# Stepwise mutation of a minibinder against a DUF4275 family protein

The surface covered by the binder is a patch of loops and a short helical stretch on a DUF4275 family protein from Gammaproteobacteria, where aromatic, polar and charged side chains lie together. All structures and binding effects here are model predictions, and experiments might show something different.

Target sequence: MKRKPAAVSVTPGPIERFLSASEVEAHIERWMVSFGTDGTGIHIEQFLWHVFSYKRFPSTSRSEAVAQYEQHVAAEFVVISNDREAGLITKKRPIACSWQDWLVFPSNLAWTMAFTHEDEWLGPYFAKSTMFESLDAENRKAVRKASEAEQARSKGWG

Starting binder, 66 residues: QLLFEDLDEFYYENYYEFYRDPEAMKKFREFFEEKLKELGKPPTPDDLEELYYKYEHEFIKQYYLQ

Modelled complex:
Amino acid sequence: MKRKPAAVSVTPGPIERFLSASEVEAHIERWMVSFGTDGTGIHIEQFLWHVFSYKRFPSTSRSEAVAQYEQHVAAEFVVISNDREAGLITKKRPIACSWQDWLVFPSNLAWTMAFTHEDEWLGPYFAKSTMFESLDAENRKAVRKASEAEQARSKGWG
Amino acid sequence: QLLFEDLDEFYYENYYEFYRDPEAMKKFREFFEEKLKELGKPPTPDDLEELYYKYEHEFIKQYYLQ
């Protein structure tokens, strides 16, 4: 009986659900429309985050990227491995994952974080959509609505 | 910025295997840390990026040379 590969983990979690292969592909196609428009001189299909590290799309890196990531909200986070083999949804901002190279973004792609195997020196990378202001406003509203619904359930059952 | 000279096919063919290979990654980290120590001073962020890709490319070519 063959041992199962190491389980995917995300911190803090929990994992709300895993994405199907078709859902992963759909999210990546939309990610590419938002951030991967200039693949000049890079193998973007294999290394999505190279669009940032090779400066084809504006981004911040290292501690500035972490600071940006920590400032921007989402009601849910899409998390996908760079090799597109797996994806998941979680509700708390991911800070660690068992994959080496992985992307995090809200489903509306207001922004993206890219965690990479280079993060000891060069990464991670954070980028805002060209539509950031309107999309981020949607995310702030969604977070507020989710918080209000939670408060209402708490009071209504008291 | 001019692209890193079109990353050669050998690099790309082995890059996917490289980052999924914990032993190769560990050896690269040791190799690169030694190269940084040889500089004598911390590089600027731009210099660090250039050095990283230079030595990563060099390491992968040597590690997977047939």

Each step makes a mutation in the incumbent, the best design so far, and is compared with it. The first incumbent is the starting binder, which the model cannot place reliably on the target.

## Step 1: Y12L

Binder Y12, in helix 1, has no assignable contacts. Replacing it with leucine leaves the ranking about level. The binder remains unplaced, so the tie says little about the tyrosine's value, and the mutation is dropped.

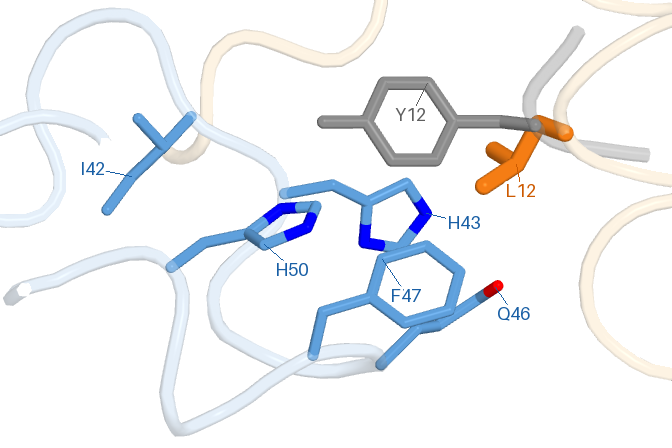
Y12L near target I42, H43, Q46, F47 and H50, with the old side chain gray, the new one orange and target residues blue. The close-ups each come from a single predicted structure, whose polar contacts are dashed; the text counts only contacts that most of the models share.

## Step 2: L3T

Binder L3, a loop residue with no known partner, becomes a polar threonine. The design ranks worse and is discarded. Its position is still uncertain, so no contact explains the loss.

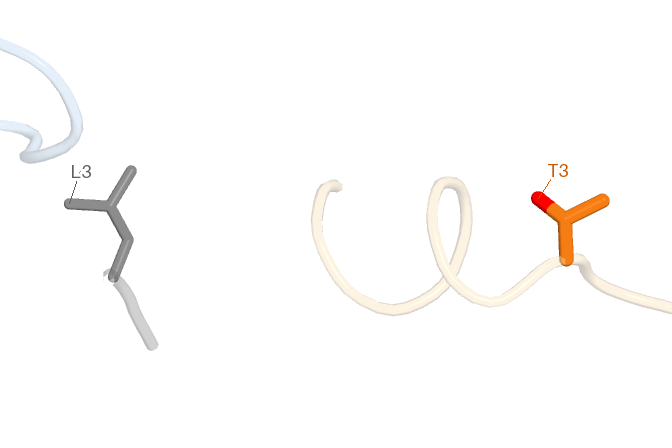
L3T, with the old binder overlaid on the new pose and no target residue close enough to draw.

## Step 3: Y53D

In helix 3, binder Y53, also without defined contacts, becomes a small, acidic aspartate. This is predicted to be harmful, and tyrosine stays. No dependable pose emerges to show why.

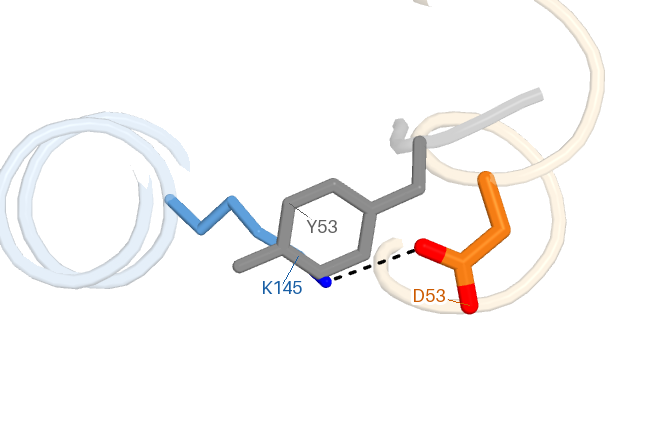
Y53D near target K145, with the old binder overlaid on the new pose.

## Step 4: L36F

Phenylalanine replaces binder L36, a helix 2 residue with no established partner. The variant ranks worse and is set aside. The ring may crowd the binder's helices, but the unsettled pose leaves this a guess.

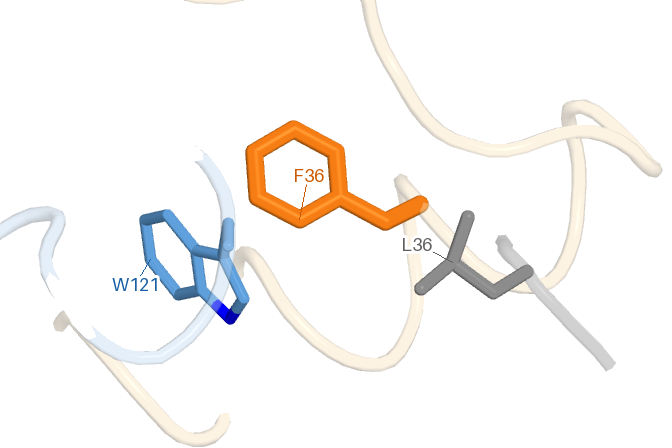
L36F near target W121.

## Step 5: R29F

Binder R29, in helix 2 and without known contacts, trades its positive charge for an aromatic ring. The mutation is predicted to be harmless but brings no gain and is not kept. The binder still finds no clear site.

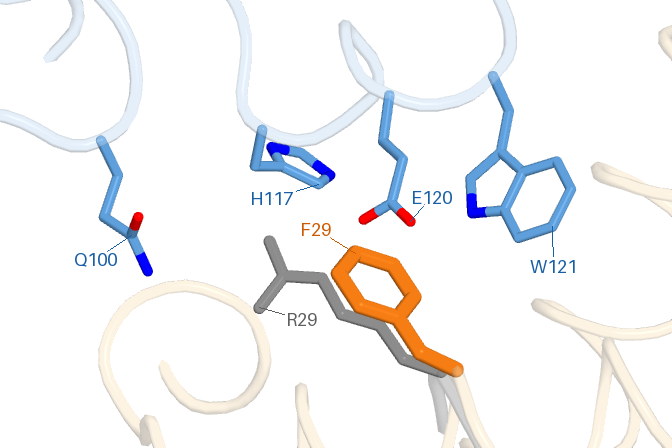
R29F near target Q100, H117, E120 and W121.

## Step 6: Y52V

Binder Y52 in helix 3, whose partners are undefined, shrinks to valine. The ranking hardly moves, and the incumbent stands. Neither version docks reliably, so the ring's role remains open.

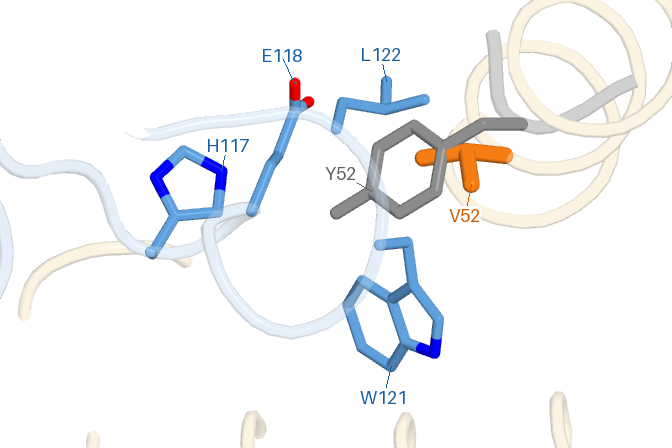
Y52V near target H117, E118, W121 and L122.

## Step 7: E33D

Binder E33, in helix 2 with no assigned contacts, becomes aspartate, shorter but equally charged. The result is a near tie, and glutamate stays. Placement remains unresolved.

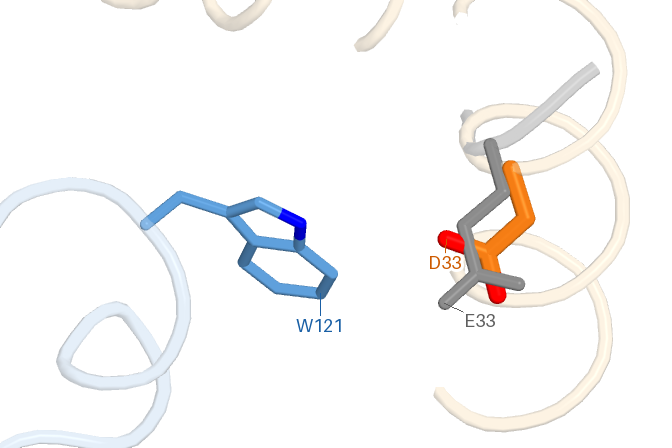
E33D near target W121.

## Step 8: M25F

Binder M25, in helix 2 and lacking a known partner, becomes a bulkier phenylalanine. The mutation is predicted to be harmful and is rejected. There is still no trustworthy interface from which to read a cause.

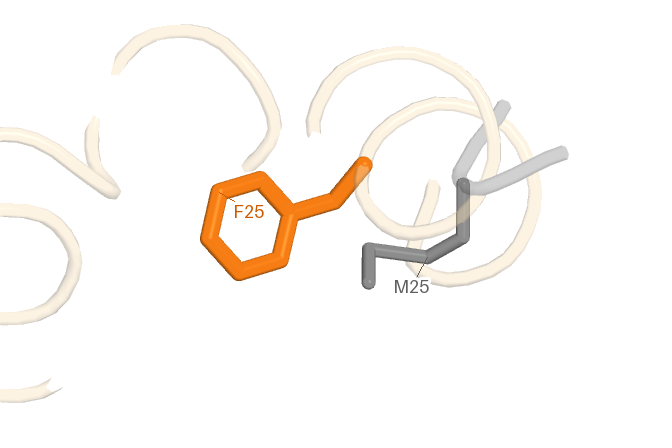
M25F, with the old binder overlaid on the new pose and no target residue close enough to draw.

## Step 9: Y15N

Binder Y15 in helix 1, with no contacts yet established, becomes a small, polar asparagine. The design ranks about the same and is not adopted. N15 rests against target F47, but this brings no overall advantage.

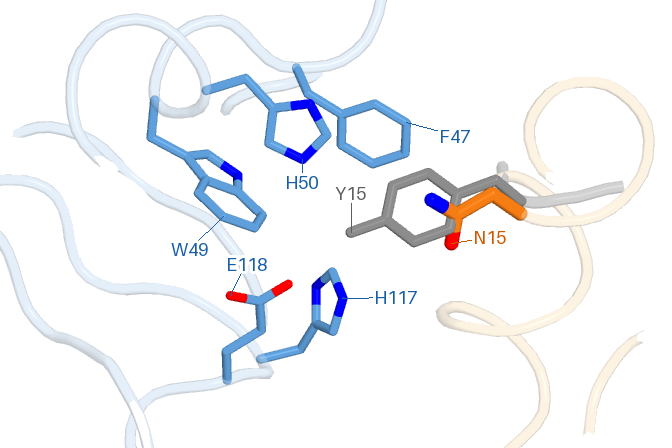
Y15N near target F47, W49, H50, H117 and E118.

## Step 10: L3F

Binder L3, still without a defined partner, now becomes phenylalanine. This is predicted to be harmless, and the incumbent is unchanged. F3 makes no persistent contact with the target, which may be why the ring adds nothing.

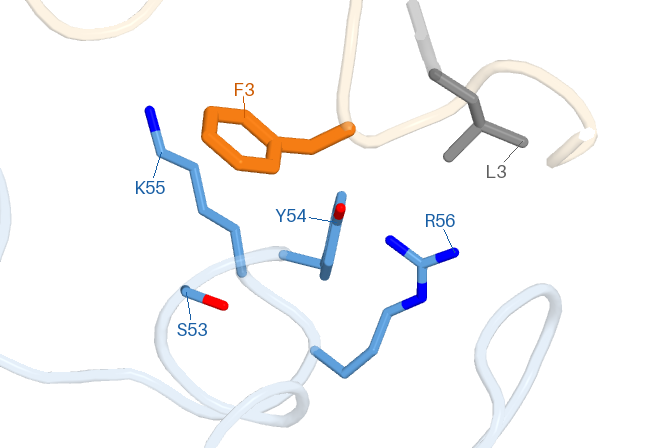
L3F near target S53, Y54, K55 and R56, with the old binder overlaid on the new pose.

## Step 11: L7P

Proline replaces binder L7, which lies early in helix 1 and has no known contacts. The ranking is essentially unchanged, and leucine stays. The binder remains unplaced, although proline is often tolerated near the start of a helix.

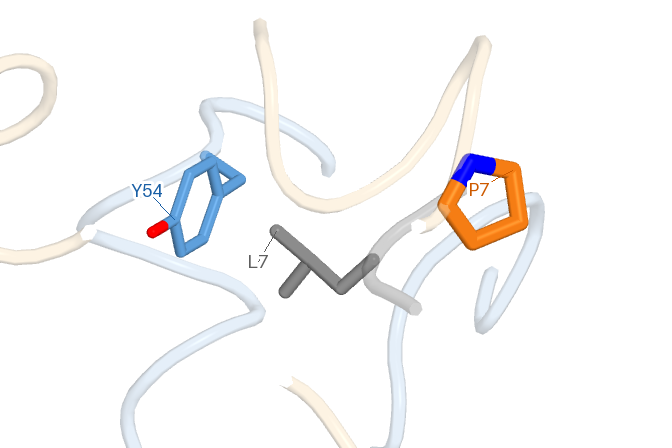
L7P near target Y54.

## Step 12: M25Q

Binder M25, its contacts still undefined, becomes glutamine, which is similar in length but polar. The modelled interface improves greatly, and this design becomes the incumbent.

The binder now has a defined pose, yet Q25 only grazes target Q100 and H117, too little to explain the gain. Since phenylalanine ranks worse here, one inference is that this position at the edge of the interface prefers a polar side chain to a hydrophobic one.

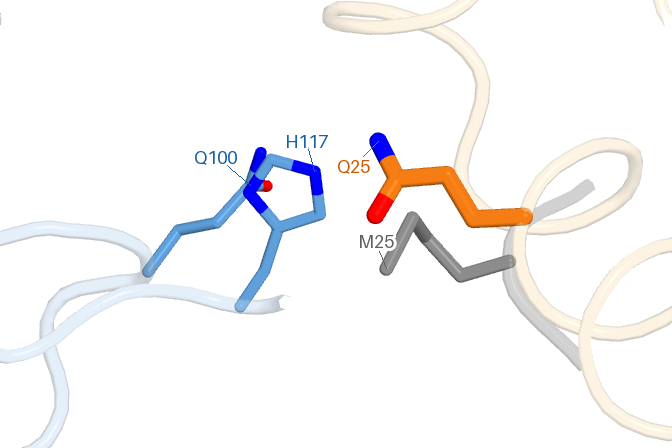
M25Q near target Q100 and H117.

## Step 13: Y12L

Leucine again replaces binder Y12, now in the M25Q incumbent. Here the tyrosine lies against target I42, H43, F47 and H50, and hydrogen-bonds to H50 and the backbone of H43. The variant ranks far worse and is discarded.

L12 touches only target H43, and binder Y16 loses its hold on target H43 and F47. New contacts, from binder D46 to target K55 and from binder Y53 to target S53 and E118, do not compensate. Leucine lacks both the flat ring and the hydroxyl that appear to anchor helix 1. The tie in step 1 probably arose because there was no settled interface to lose.

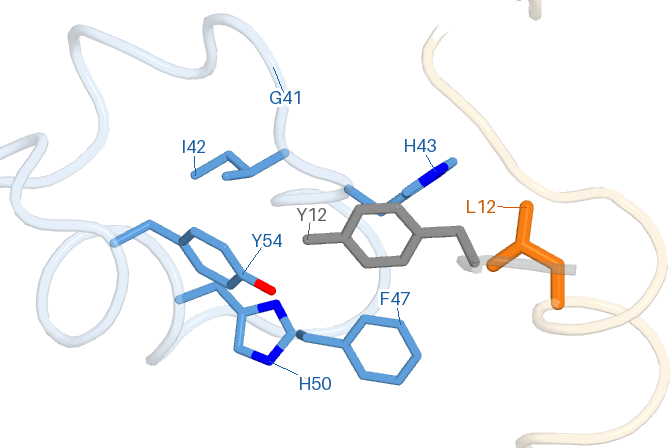
Y12L near target G41, I42, H43, F47, H50 and Y54.

## Step 14: F32G

Binder F32, in helix 2, rests against target W121, and glycine removes its side chain entirely. The modelled interface deteriorates sharply, so F32 stays. The binder can no longer be placed reliably. Losing the contact between aromatic rings is a likely cause, and glycine may also loosen the helix.

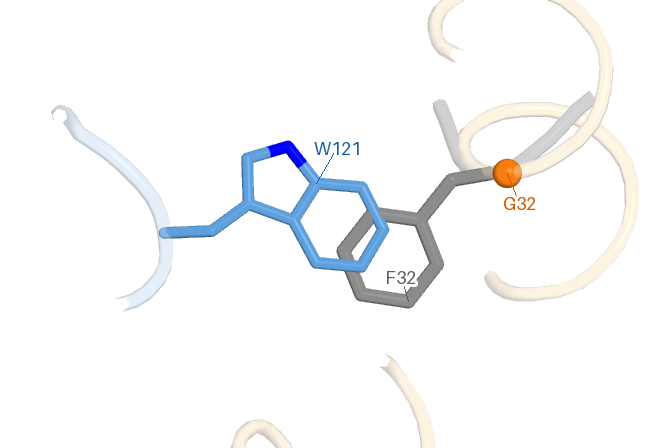
F32G near target W121.

## Step 15: E9L

Binder E9, in helix 1, has no consistent target contact and becomes a hydrophobic leucine. This is predicted to be very harmful and is rejected. The defined pose disappears, which the incumbent's contacts do not explain. A polar side chain may be needed this close to target H43.

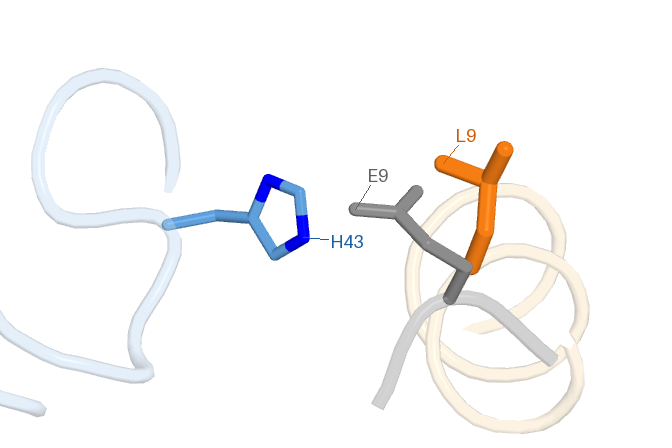
E9L near target H43.

## Step 16: E33P

Binder E33 touches target W121, with its negative charge close to that of target E120. Proline in its place is predicted to be helpful, and the design carrying M25Q+E33P becomes the incumbent.

P33 keeps the contact with target W121. Binder Y53 gains contacts with target S53 and E118, including a hydrogen bond to E118, while binder E49 leaves target L122. Relief of charge repulsion plausibly contributes, and aspartate, which retains the charge, gives no gain in step 7, albeit in an unplaced binder. Proline could also help by reshaping helix 2.

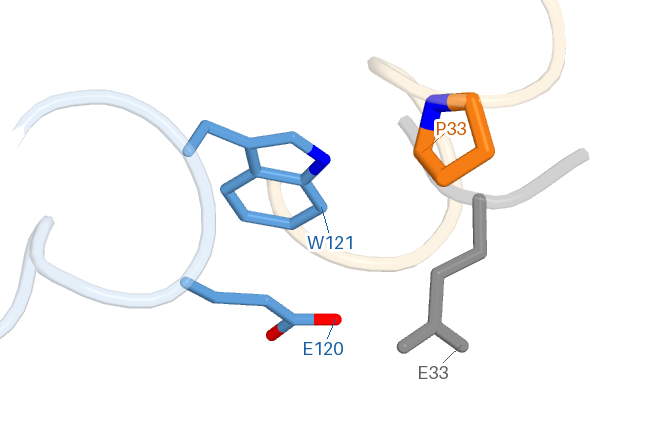
E33P near target E120 and W121.

## Step 17: Y15R

Binder Y15, which now lies against target F47 and H50, becomes a flexible, positively charged arginine. The design ranks much worse, and tyrosine is retained.

R15 still touches target F47 and hydrogen-bonds to target Y54, but loses H50. Binder Y12 also loses target H50, and binder D8 leaves target G41. The ring therefore seems to support neighbouring contacts along helix 1. Its removal in step 9 may cost little because that incumbent has no settled pose.

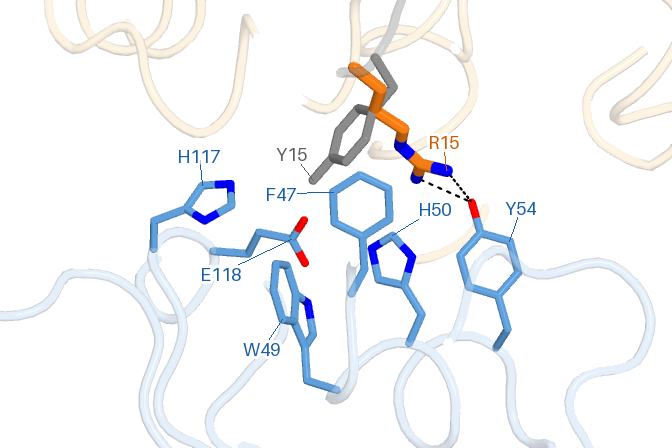
Y15R near target F47, W49, H50, Y54, H117 and E118.

## Step 18: F32L

Binder F32, still against target W121, becomes leucine, which is hydrophobic but not aromatic. The modelled interface deteriorates greatly, and the mutation is dropped.

L32 still reaches target W121. Binder Y15 gains a hydrogen bond to target H117, while binder Y19 loses its bond to target N82. Together with F32G, this suggests that touching the tryptophan is not enough and that phenylalanine's size or flat shape matters.

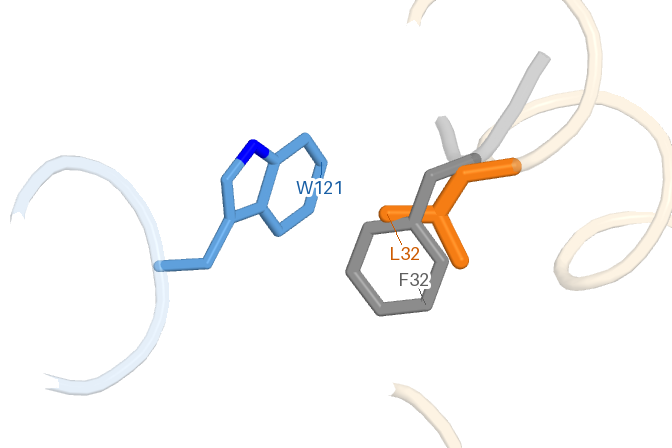
F32L near target W121.

## The final design

The best design overall carries M25Q+E33P. It ranks far better than the starting binder and has a confidently predicted interface.

Final sequence: QLLFEDLDEFYYENYYEFYRDPEAQKKFREFFPEKLKELGKPPTPDDLEELYYKYEHEFIKQYYLQ

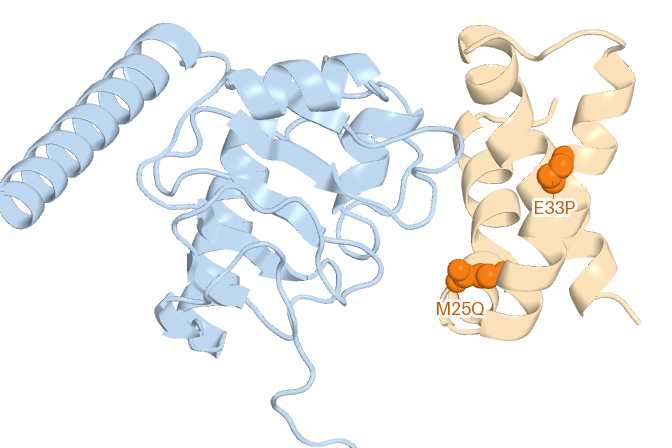
The final complex, with the target pale blue, the binder pale orange and the side chains that differ from the start as orange spheres.

## What the target wants from a binder

The predictions favor a row of tyrosines on binder helix 1. Y12 sits among target I42, H43, F47 and H50, supplying both a ring and hydrogen bonds, and Y15 covers target F47 and H50. Binder Y16 hydrogen-bonds to target H43 and Q46. Binder Y19 lies against target F47, W49 and H117 and hydrogen-bonds to N82 and D101. The roles of Y16 and Y19 rest on the structure alone, as neither is mutated. Binder E9 hydrogen-bonds to target H43 in the final model, which supports keeping it polar.

The other main anchor is target W121, surrounded by binder R29, F32, P33, L48 and Y52. The predictions favor phenylalanine at binder position 32, proline over glutamate at 33, and a polar glutamine at 25. On helix 3, binder Y53 hydrogen-bonds to target S53 and E118, and binder E49 forms a salt bridge with target K55. Binder E56 remains near the similarly charged target E118, a possible repulsion that is untested.

The clearest changes to avoid, by these predictions, are leucine at binder position 9 or 12, arginine at 15, and glycine or leucine at 32. L3T, M25F, L36F and Y53D are also disfavored, though without a pose to explain why. A mutation that looks harmless in an unplaced binder may still be costly once an interface forms.